Scientist: This site on the nuclease homologue from Bosea lathyri sets an exposed strand edge beside a helix. How does a binder satisfy the backbone's hydrogen bonds while also fitting the side chains around them?

The target: MVRLDGVEGPGASDVCLDETGAKWACGLQARAALHNLLAGSTLYCKPRQSLGPDQYTSRCVLGSVGGSNWTDRDLAFLLVELGWARPTGTMIERLAPYARAAQQGKLGLWRGDWSIAPPARVN

The starting minibinder: MIEVEEDNLKAYPYPGLIVLVIRYPNGDMIVKFFRNPKELKEFVRNFPSPDPELIRKMRRLKRRFLRELQ

Here is the predicted structure of the unmutated complex.
Amino acid sequence: MVRLDGVEGPGASDVCLDETGAKWACGLQARAALHNLLAGSTLYCKPRQSLGPDQYTSRCVLGSVGGSNWTDRDLAFLLVELGWARPTGTMIERLAPYARAAQQGKLGLWRGDWSIAPPARVN
Amino acid sequence: MIEVEEDNLKAYPYPGLIVLVIRYPNGDMIVKFFRNPKELKEFVRNFPSPDPELIRKMRRLKRRFLRELQ
């Protein structure tokens, strides 16, 4: 499985809070959004950071044949811009304008200011 | 997990999708996502590579992967 460099998002089982404090299945919705971006598409990935033997984070560009609106768009940038991922590490400054836009638009997890409820941290 | 590998090629199922990975010597990868086996078959049939060894590996990977799905 490809791991994107410099971003993090909700796990598939994560539940978030919206602006009123109501719960919503943000993990499942983020996975659905990713599925819709990827279905029938191609990623071109370059390895970036080693996490151990044969394990790397990658930078991936999403494209499609024939001039799709997503041609040559970095997947990490797209996910941050849509509010499904948040920048980490060395990518924070480079991705800040995209994260700010998603926050201002209340997109994705920014509906509730990135509030993830804590059920998965209990034994 | 159903995962089939031929040298630098790998195929596996993902919820609602079929994933094909093409790995290059410098570590770059192409990752393609197909909605169903028909799309995978069409891609392999129309694969435009001038490299006959890559074409043969791709066809073998497809056959092995589709057999595992049955």
């Amino acid at each position: 499985m490809v791991r994107l460099d410099g971003v993090e998002g909700p796990g598939a089982s994560d539940v978030c809070l919206d602006e009123t404090g109501a719960k919503w299945a943000c993990g499942l919705q983020a996975r659905a959004a990713l599925h819709n971006l990827l279905a029938g598409s191609t990623l071109y990935c370059k390895p970036r950071q080693s996490l151990g033997p044969d394990q790397y984070t990658s930078r991936c560009v999403l494209g499609s044949v024939g001039g799709s609106n997503w041609t040559d768009r970095d997947l990490a940038f797209l996910l941050v811009e849509l509010g499904w991922a948040r920048p980490t590490g060395t990518m924070i400054e480079r991705l800040a304008p995209y994260a700010r836009a998603a926050q201002q638009g209340k997109l994705g997890l920014w509906r509730g200011d990135w509030s993830i409820a804590p059920p998965a941290r209990v034994n | 997990m159903i995962e089939v590998e031929e040298d630098n090629l790998k195929a596996y199922p993902y919820p609602g999708l079929i994933v094909l990975v093409i790995r290059y010597p410098n570590g770059d990868m192409i990752v393609k996502f197909f909605r169903n086996p028909k799309e995978l078959k069409e891609f392999v049939r129309n694969f435009p590579s001038p490299d006959p060894e890559l074409i043969r590996k791709m066809r073998r990977l497809k056959r092995r992967f589709l057999r595992e799905l049955q």

Colleague: It begins by pairing its fourth strand with the target's edge, from Gly40 to Cys45. All structures and outcomes here are computed, with nothing measured in a lab.

Scientist: Each change is to the binder, and each mutant is compared with the best design so far, the reference. Where does lysine 32 to histidine stand?

Colleague: Ahead in predicted binding, so it becomes the reference. Both side chains, on the pairing strand, touch and hydrogen-bond to the target's Thr42. The stiffer histidine may hold that arrangement more easily.

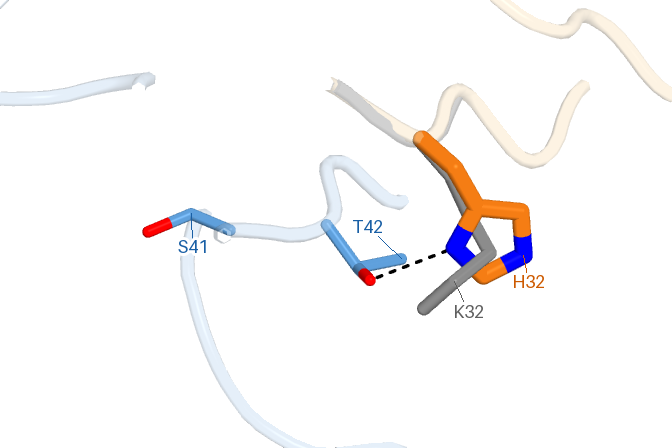
Lysine 32 to histidine near Ser41 and Thr42, with the old side chain gray, the new one orange and target residues blue. These views use one predicted model apiece and draw its polar contacts as dashes; a bond that most other predictions lack is treated as absent in the text.

Scientist: What's the verdict on aspartate 28 to serine?

Colleague: No real predicted change, so aspartate stays. Serine gives up a salt bridge to the target's Lys46, and the binder's Tyr14 leaves the target's Met1. The bridge seems to contribute little.

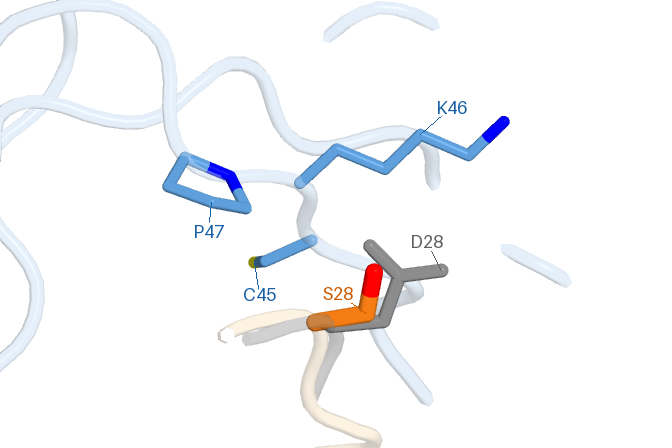
Aspartate 28 to serine, beside the target's Cys45, Lys46 and Pro47.

Scientist: Does leucine 17 to lysine tighten or loosen the modelled complex?

Colleague: It loosens it greatly, leaving no reliable placement for the binder. Leucine, on the third strand, rests against the target's His35 and Ala39, where a charge is probably costly to bury.

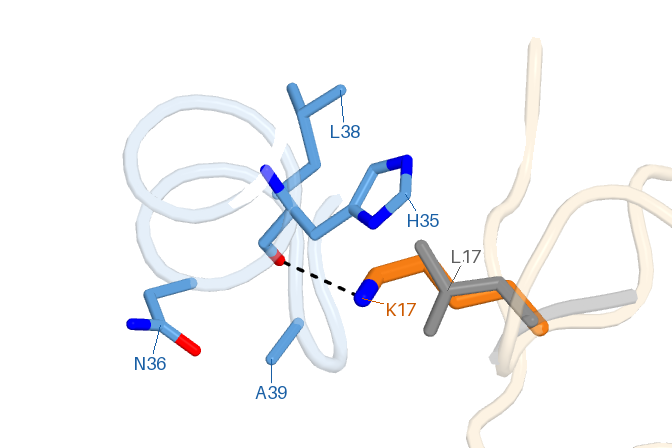
Leucine 17 to lysine, with the target's His35, Asn36, Leu38 and Ala39.

Scientist: Which way does affinity move with phenylalanine 33 to methionine?

Colleague: Downward, in the prediction. Methionine keeps this strand position's backbone bonds to the target's Gly40 and Ser41, still meets Leu38 and Leu43, and adds contact with Ser41 and Thr42. A flat, rigid ring probably fits those leucines better.

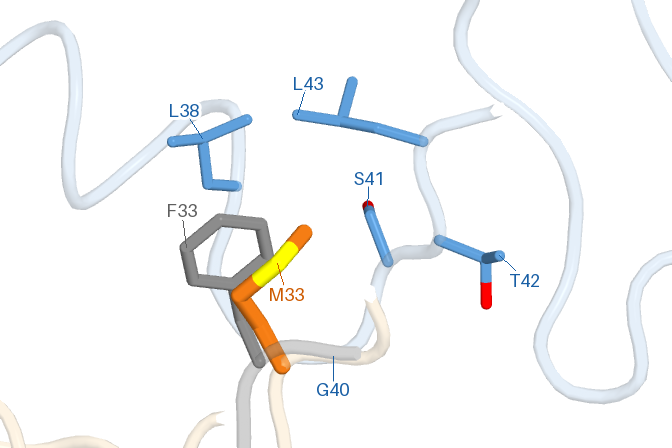
Phenylalanine 33 to methionine, by the target's Leu38 and Gly40 through Leu43.

Scientist: Would you expect isoleucine 2 to phenylalanine, with tyrosine 14 to tryptophan, to help?

Colleague: Yes, the pair should help, and both carry forward. On the second strand, tyrosine reaches only the target's Met1, while the larger tryptophan also covers Leu34, His35 and Leu38. Loop position 2 makes no lasting contact either way. Tryptophan is the likelier cause, though neither change appears alone.

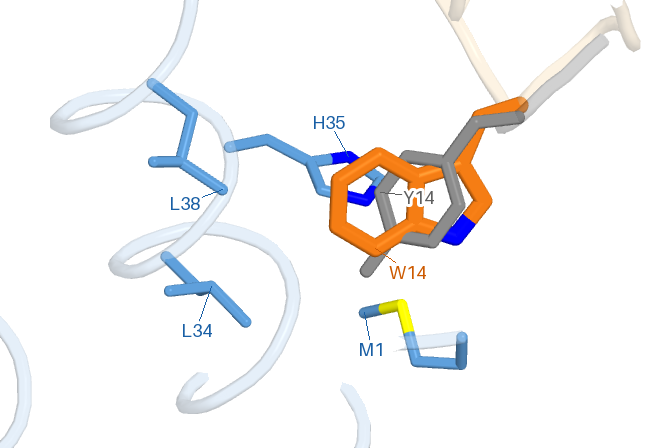
Tyrosine 14 to tryptophan, with the target's Met1, Leu34, His35 and Leu38.

Scientist: Where does phenylalanine 33 to tyrosine, with arginine 35 to serine, stand?

Colleague: Behind the reference, as modelled. Tyrosine keeps the ring's contacts, but serine loses the loop arginine's packing and backbone hydrogen bond with the target's Ala39. The binder's Trp14 also slips off the target's Leu34 and Leu38. New contacts with the target's Met1 and Val2 apparently don't compensate, and either change could be responsible.

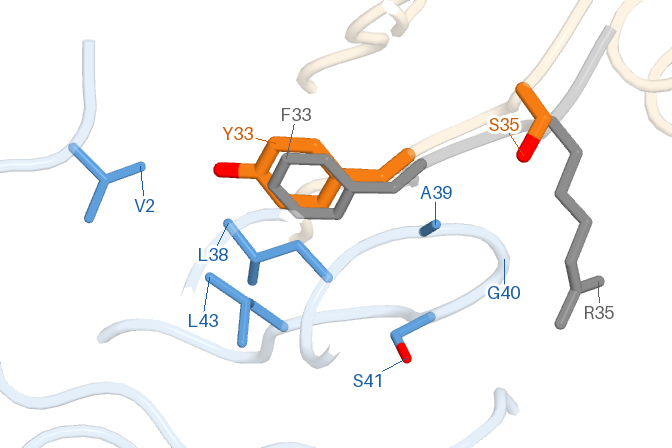
Phenylalanine 33 to tyrosine and arginine 35 to serine, near the target's Leu38, Ala39, Gly40 and Leu43.

Scientist: What's the verdict on phenylalanine 33 to lysine?

Colleague: Much weaker predicted binding, with no trustworthy docked arrangement. A charged amine presumably makes a poor substitute for a ring against the target's Leu38 and Leu43.

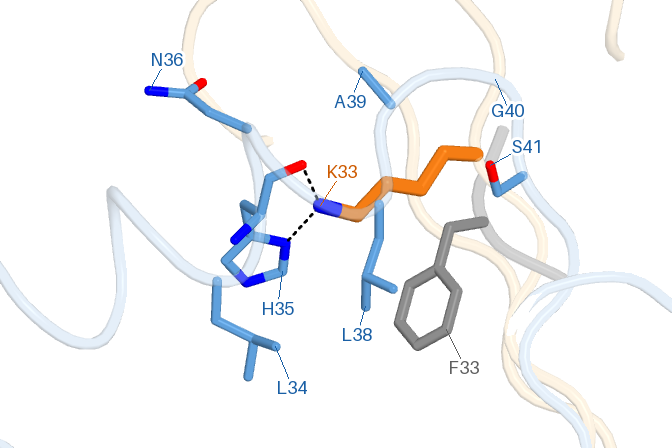
Phenylalanine 33 to lysine, beside the target's Leu38, Ala39, Gly40 and Ser41.

Scientist: Does histidine 32 to tyrosine tighten or loosen things?

Colleague: It loosens the modelled complex sharply. Tyrosine still touches the target's Thr42 but lacks the hydrogen bond that histidine and lysine both make. Its bulky ring may put the hydroxyl out of position.

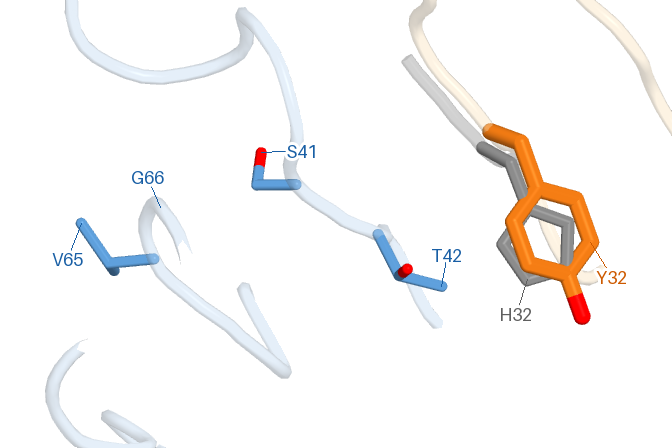
Histidine 32 to tyrosine, with the target's Ser41, Thr42, Val65 and Gly66.

Scientist: Which way does affinity go with glycine 27 to methionine plus arginine 35 to methionine?

Colleague: Predicted affinity falls. Met27, on the pairing strand, reaches the target's Pro47 and Tyr56, where glycine only grazes Pro47, and the binder's Pro15 meets the target's Arg31. But Met35 touches the target's Ala39 without hydrogen bonding, and the binder's Asp28 loses a hydrogen bond and packing that the current reference has with the target's Tyr44. The two changes' effects can't be separated.

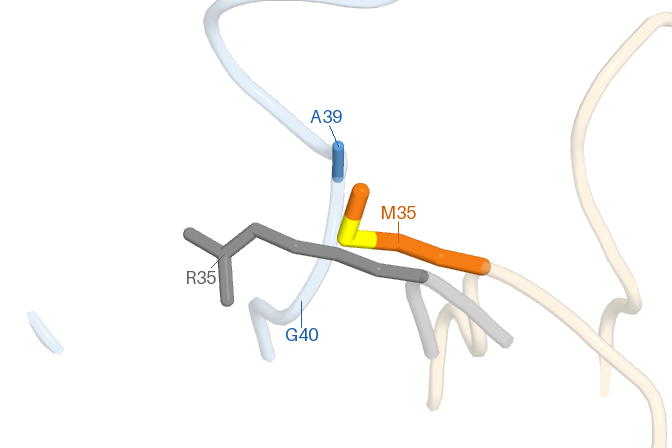
Arginine 35 to methionine, near the target's Ala39 and Gly40.

Scientist: Should aspartate 28 to asparagine, with methionine 29 to valine, help engagement?

Colleague: No, they are expected to hinder it. Neutral asparagine loses the interactions with the target's Lys46 and Tyr44. Valine keeps the backbone bond to the target's Cys45 but not methionine's packing there. Serine's earlier tolerance at 28 points toward valine, though that is in a different reference.

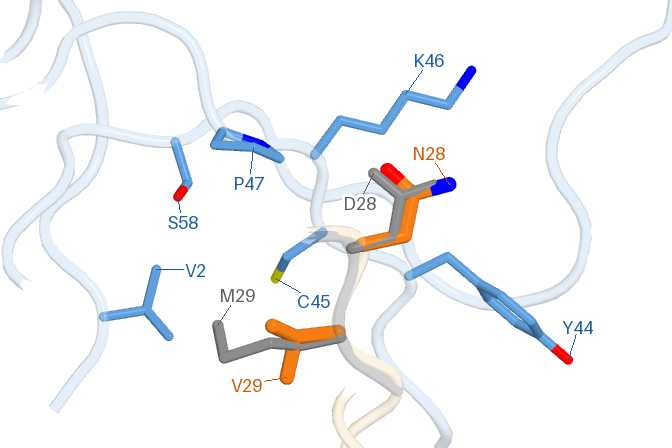
Aspartate 28 to asparagine and methionine 29 to valine, along the target's Tyr44 through Pro47.

Scientist: Where does phenylalanine 34 to tyrosine stand?

Colleague: Far behind in the prediction, which finds no convincing complex. Phenylalanine, on the pairing strand, lies against the target's Val65. The added hydroxyl may lack room or a polar partner.

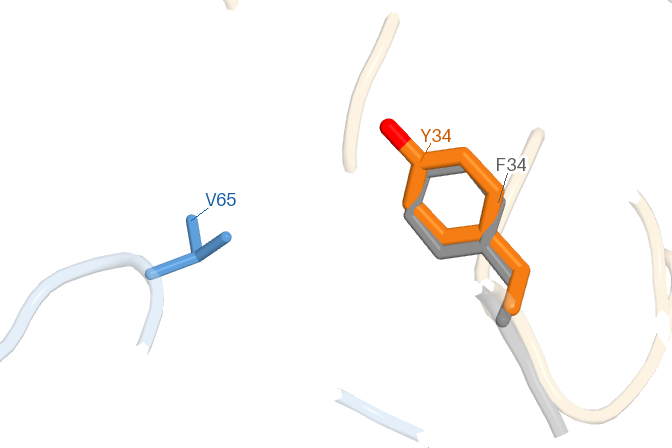
Phenylalanine 34 to tyrosine, next to the target's Val65.

Scientist: And the verdict on glutamate 39 to aspartate?

Colleague: Predicted binding is about the same, so glutamate stays. It sits on the binder's first helix and merely brushes the target's Gly40, so the shorter aspartate has little to lose.

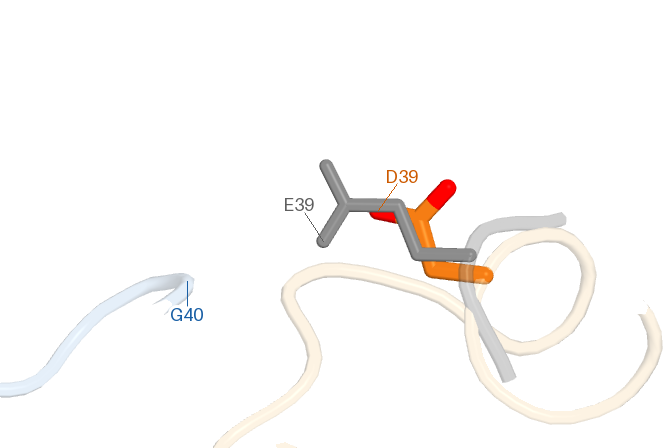
Glutamate 39 to aspartate, with the target's Gly40.

Scientist: Does valine 31 to isoleucine tighten or loosen the complex?

Colleague: It tightens the modelled complex, making this the new reference. Both residues form the same backbone bond with the target's Leu43. Elsewhere, the binder's Arg35 gains contact with the target's Gly40, while its Asp28 leaves Tyr44. These contacts don't clearly explain the gain.

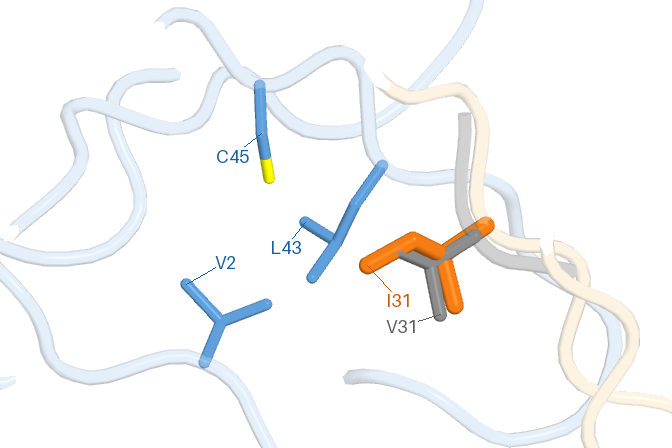
Valine 31 to isoleucine, among the target's Val2, Leu43 and Cys45.

Scientist: Which way does affinity move with leucine 17 to phenylalanine?

Colleague: Steeply downward, as computed. The ring keeps the target's His35 and Ala39 and adds Leu38, but the binder's Trp14 loses the target's Leu34. The extra bulk may crowd the tryptophan.

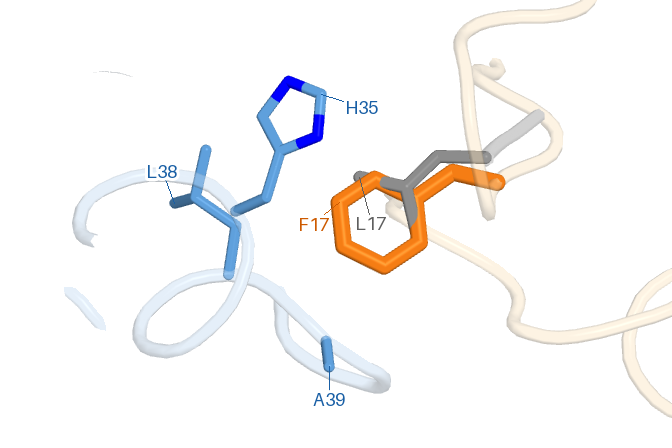
Leucine 17 to phenylalanine, against the target's His35, Leu38 and Ala39.

Scientist: Would you expect arginine 35 to leucine to help?

Colleague: No, predicted engagement seems unaffected, and arginine stays. Leucine still lies against the target's Ala39 and Gly40, so the lost hydrogen bond appears dispensable when that packing remains.

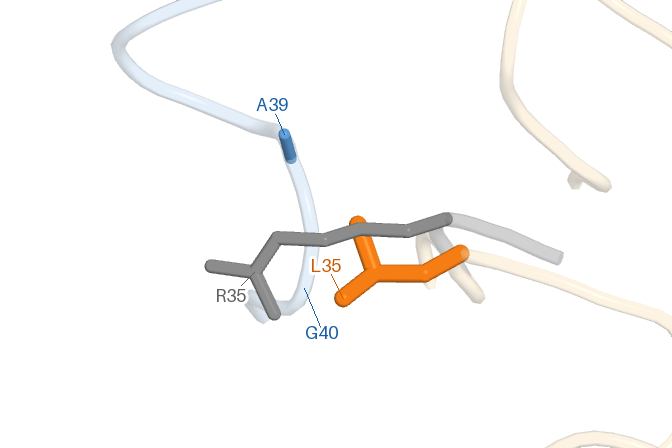
Arginine 35 to leucine, beside the target's Ala39 and Gly40.

Scientist: Where does arginine 35 to glutamate stand?

Colleague: Behind the reference in predicted binding. Glutamate touches the target's Ala39 but loses the hydrogen bond and the Gly40 contact, and the binder's Trp14 leaves the target's His35. Negative charge may sit badly near the backbone carbonyls there.

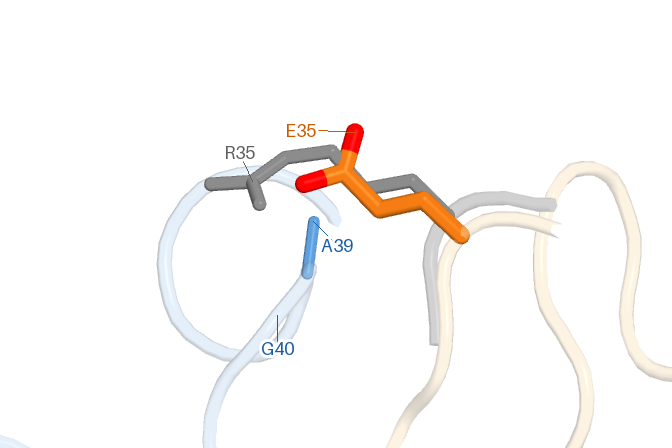
Arginine 35 to glutamate, beside the target's Ala39 and Gly40.

Scientist: Which design is best overall?

Colleague: The one carrying Phe2, Trp14, Ile31 and His32. Its interface is confidently modelled, and its predicted binding is far better than the start's.

Its sequence: MFEVEEDNLKAYPWPGLIVLVIRYPNGDMIIHFFRNPKELKEFVRNFPSPDPELIRKMRRLKRRFLRELQ

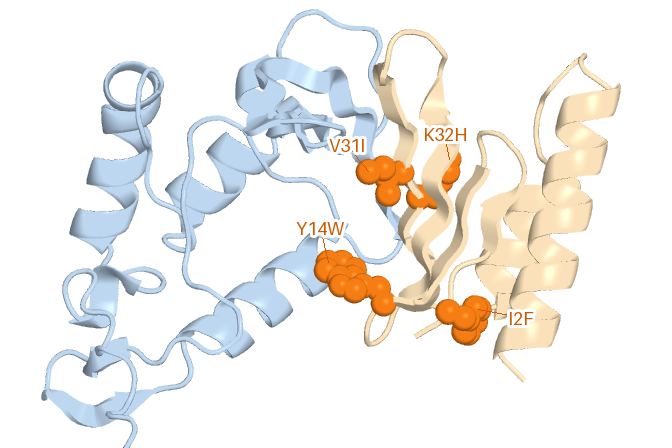
The final complex, target pale blue and binder pale orange, with side chains that differ from the start as orange spheres.

Scientist: So what does this target want from a binder?

Colleague: The predictions favor a strand pairing through binder positions 29, 31 and 33, with isoleucine at 31 and probably methionine at 29. They favor histidine at 32, hydrogen-bonded to the target's Thr42, and phenylalanines at 33 and 34 against the target's Leu38, Leu43 and Val65. The target's helix suits leucine at binder position 17 and probably tryptophan at 14. Position 35 accepts arginine or leucine, while 28 and 39 tolerate serine and aspartate respectively. The predictions argue against lysine at 17 or 33, methionine at 33, phenylalanine at 17, tyrosine at 32 or 34, and glutamate at 35.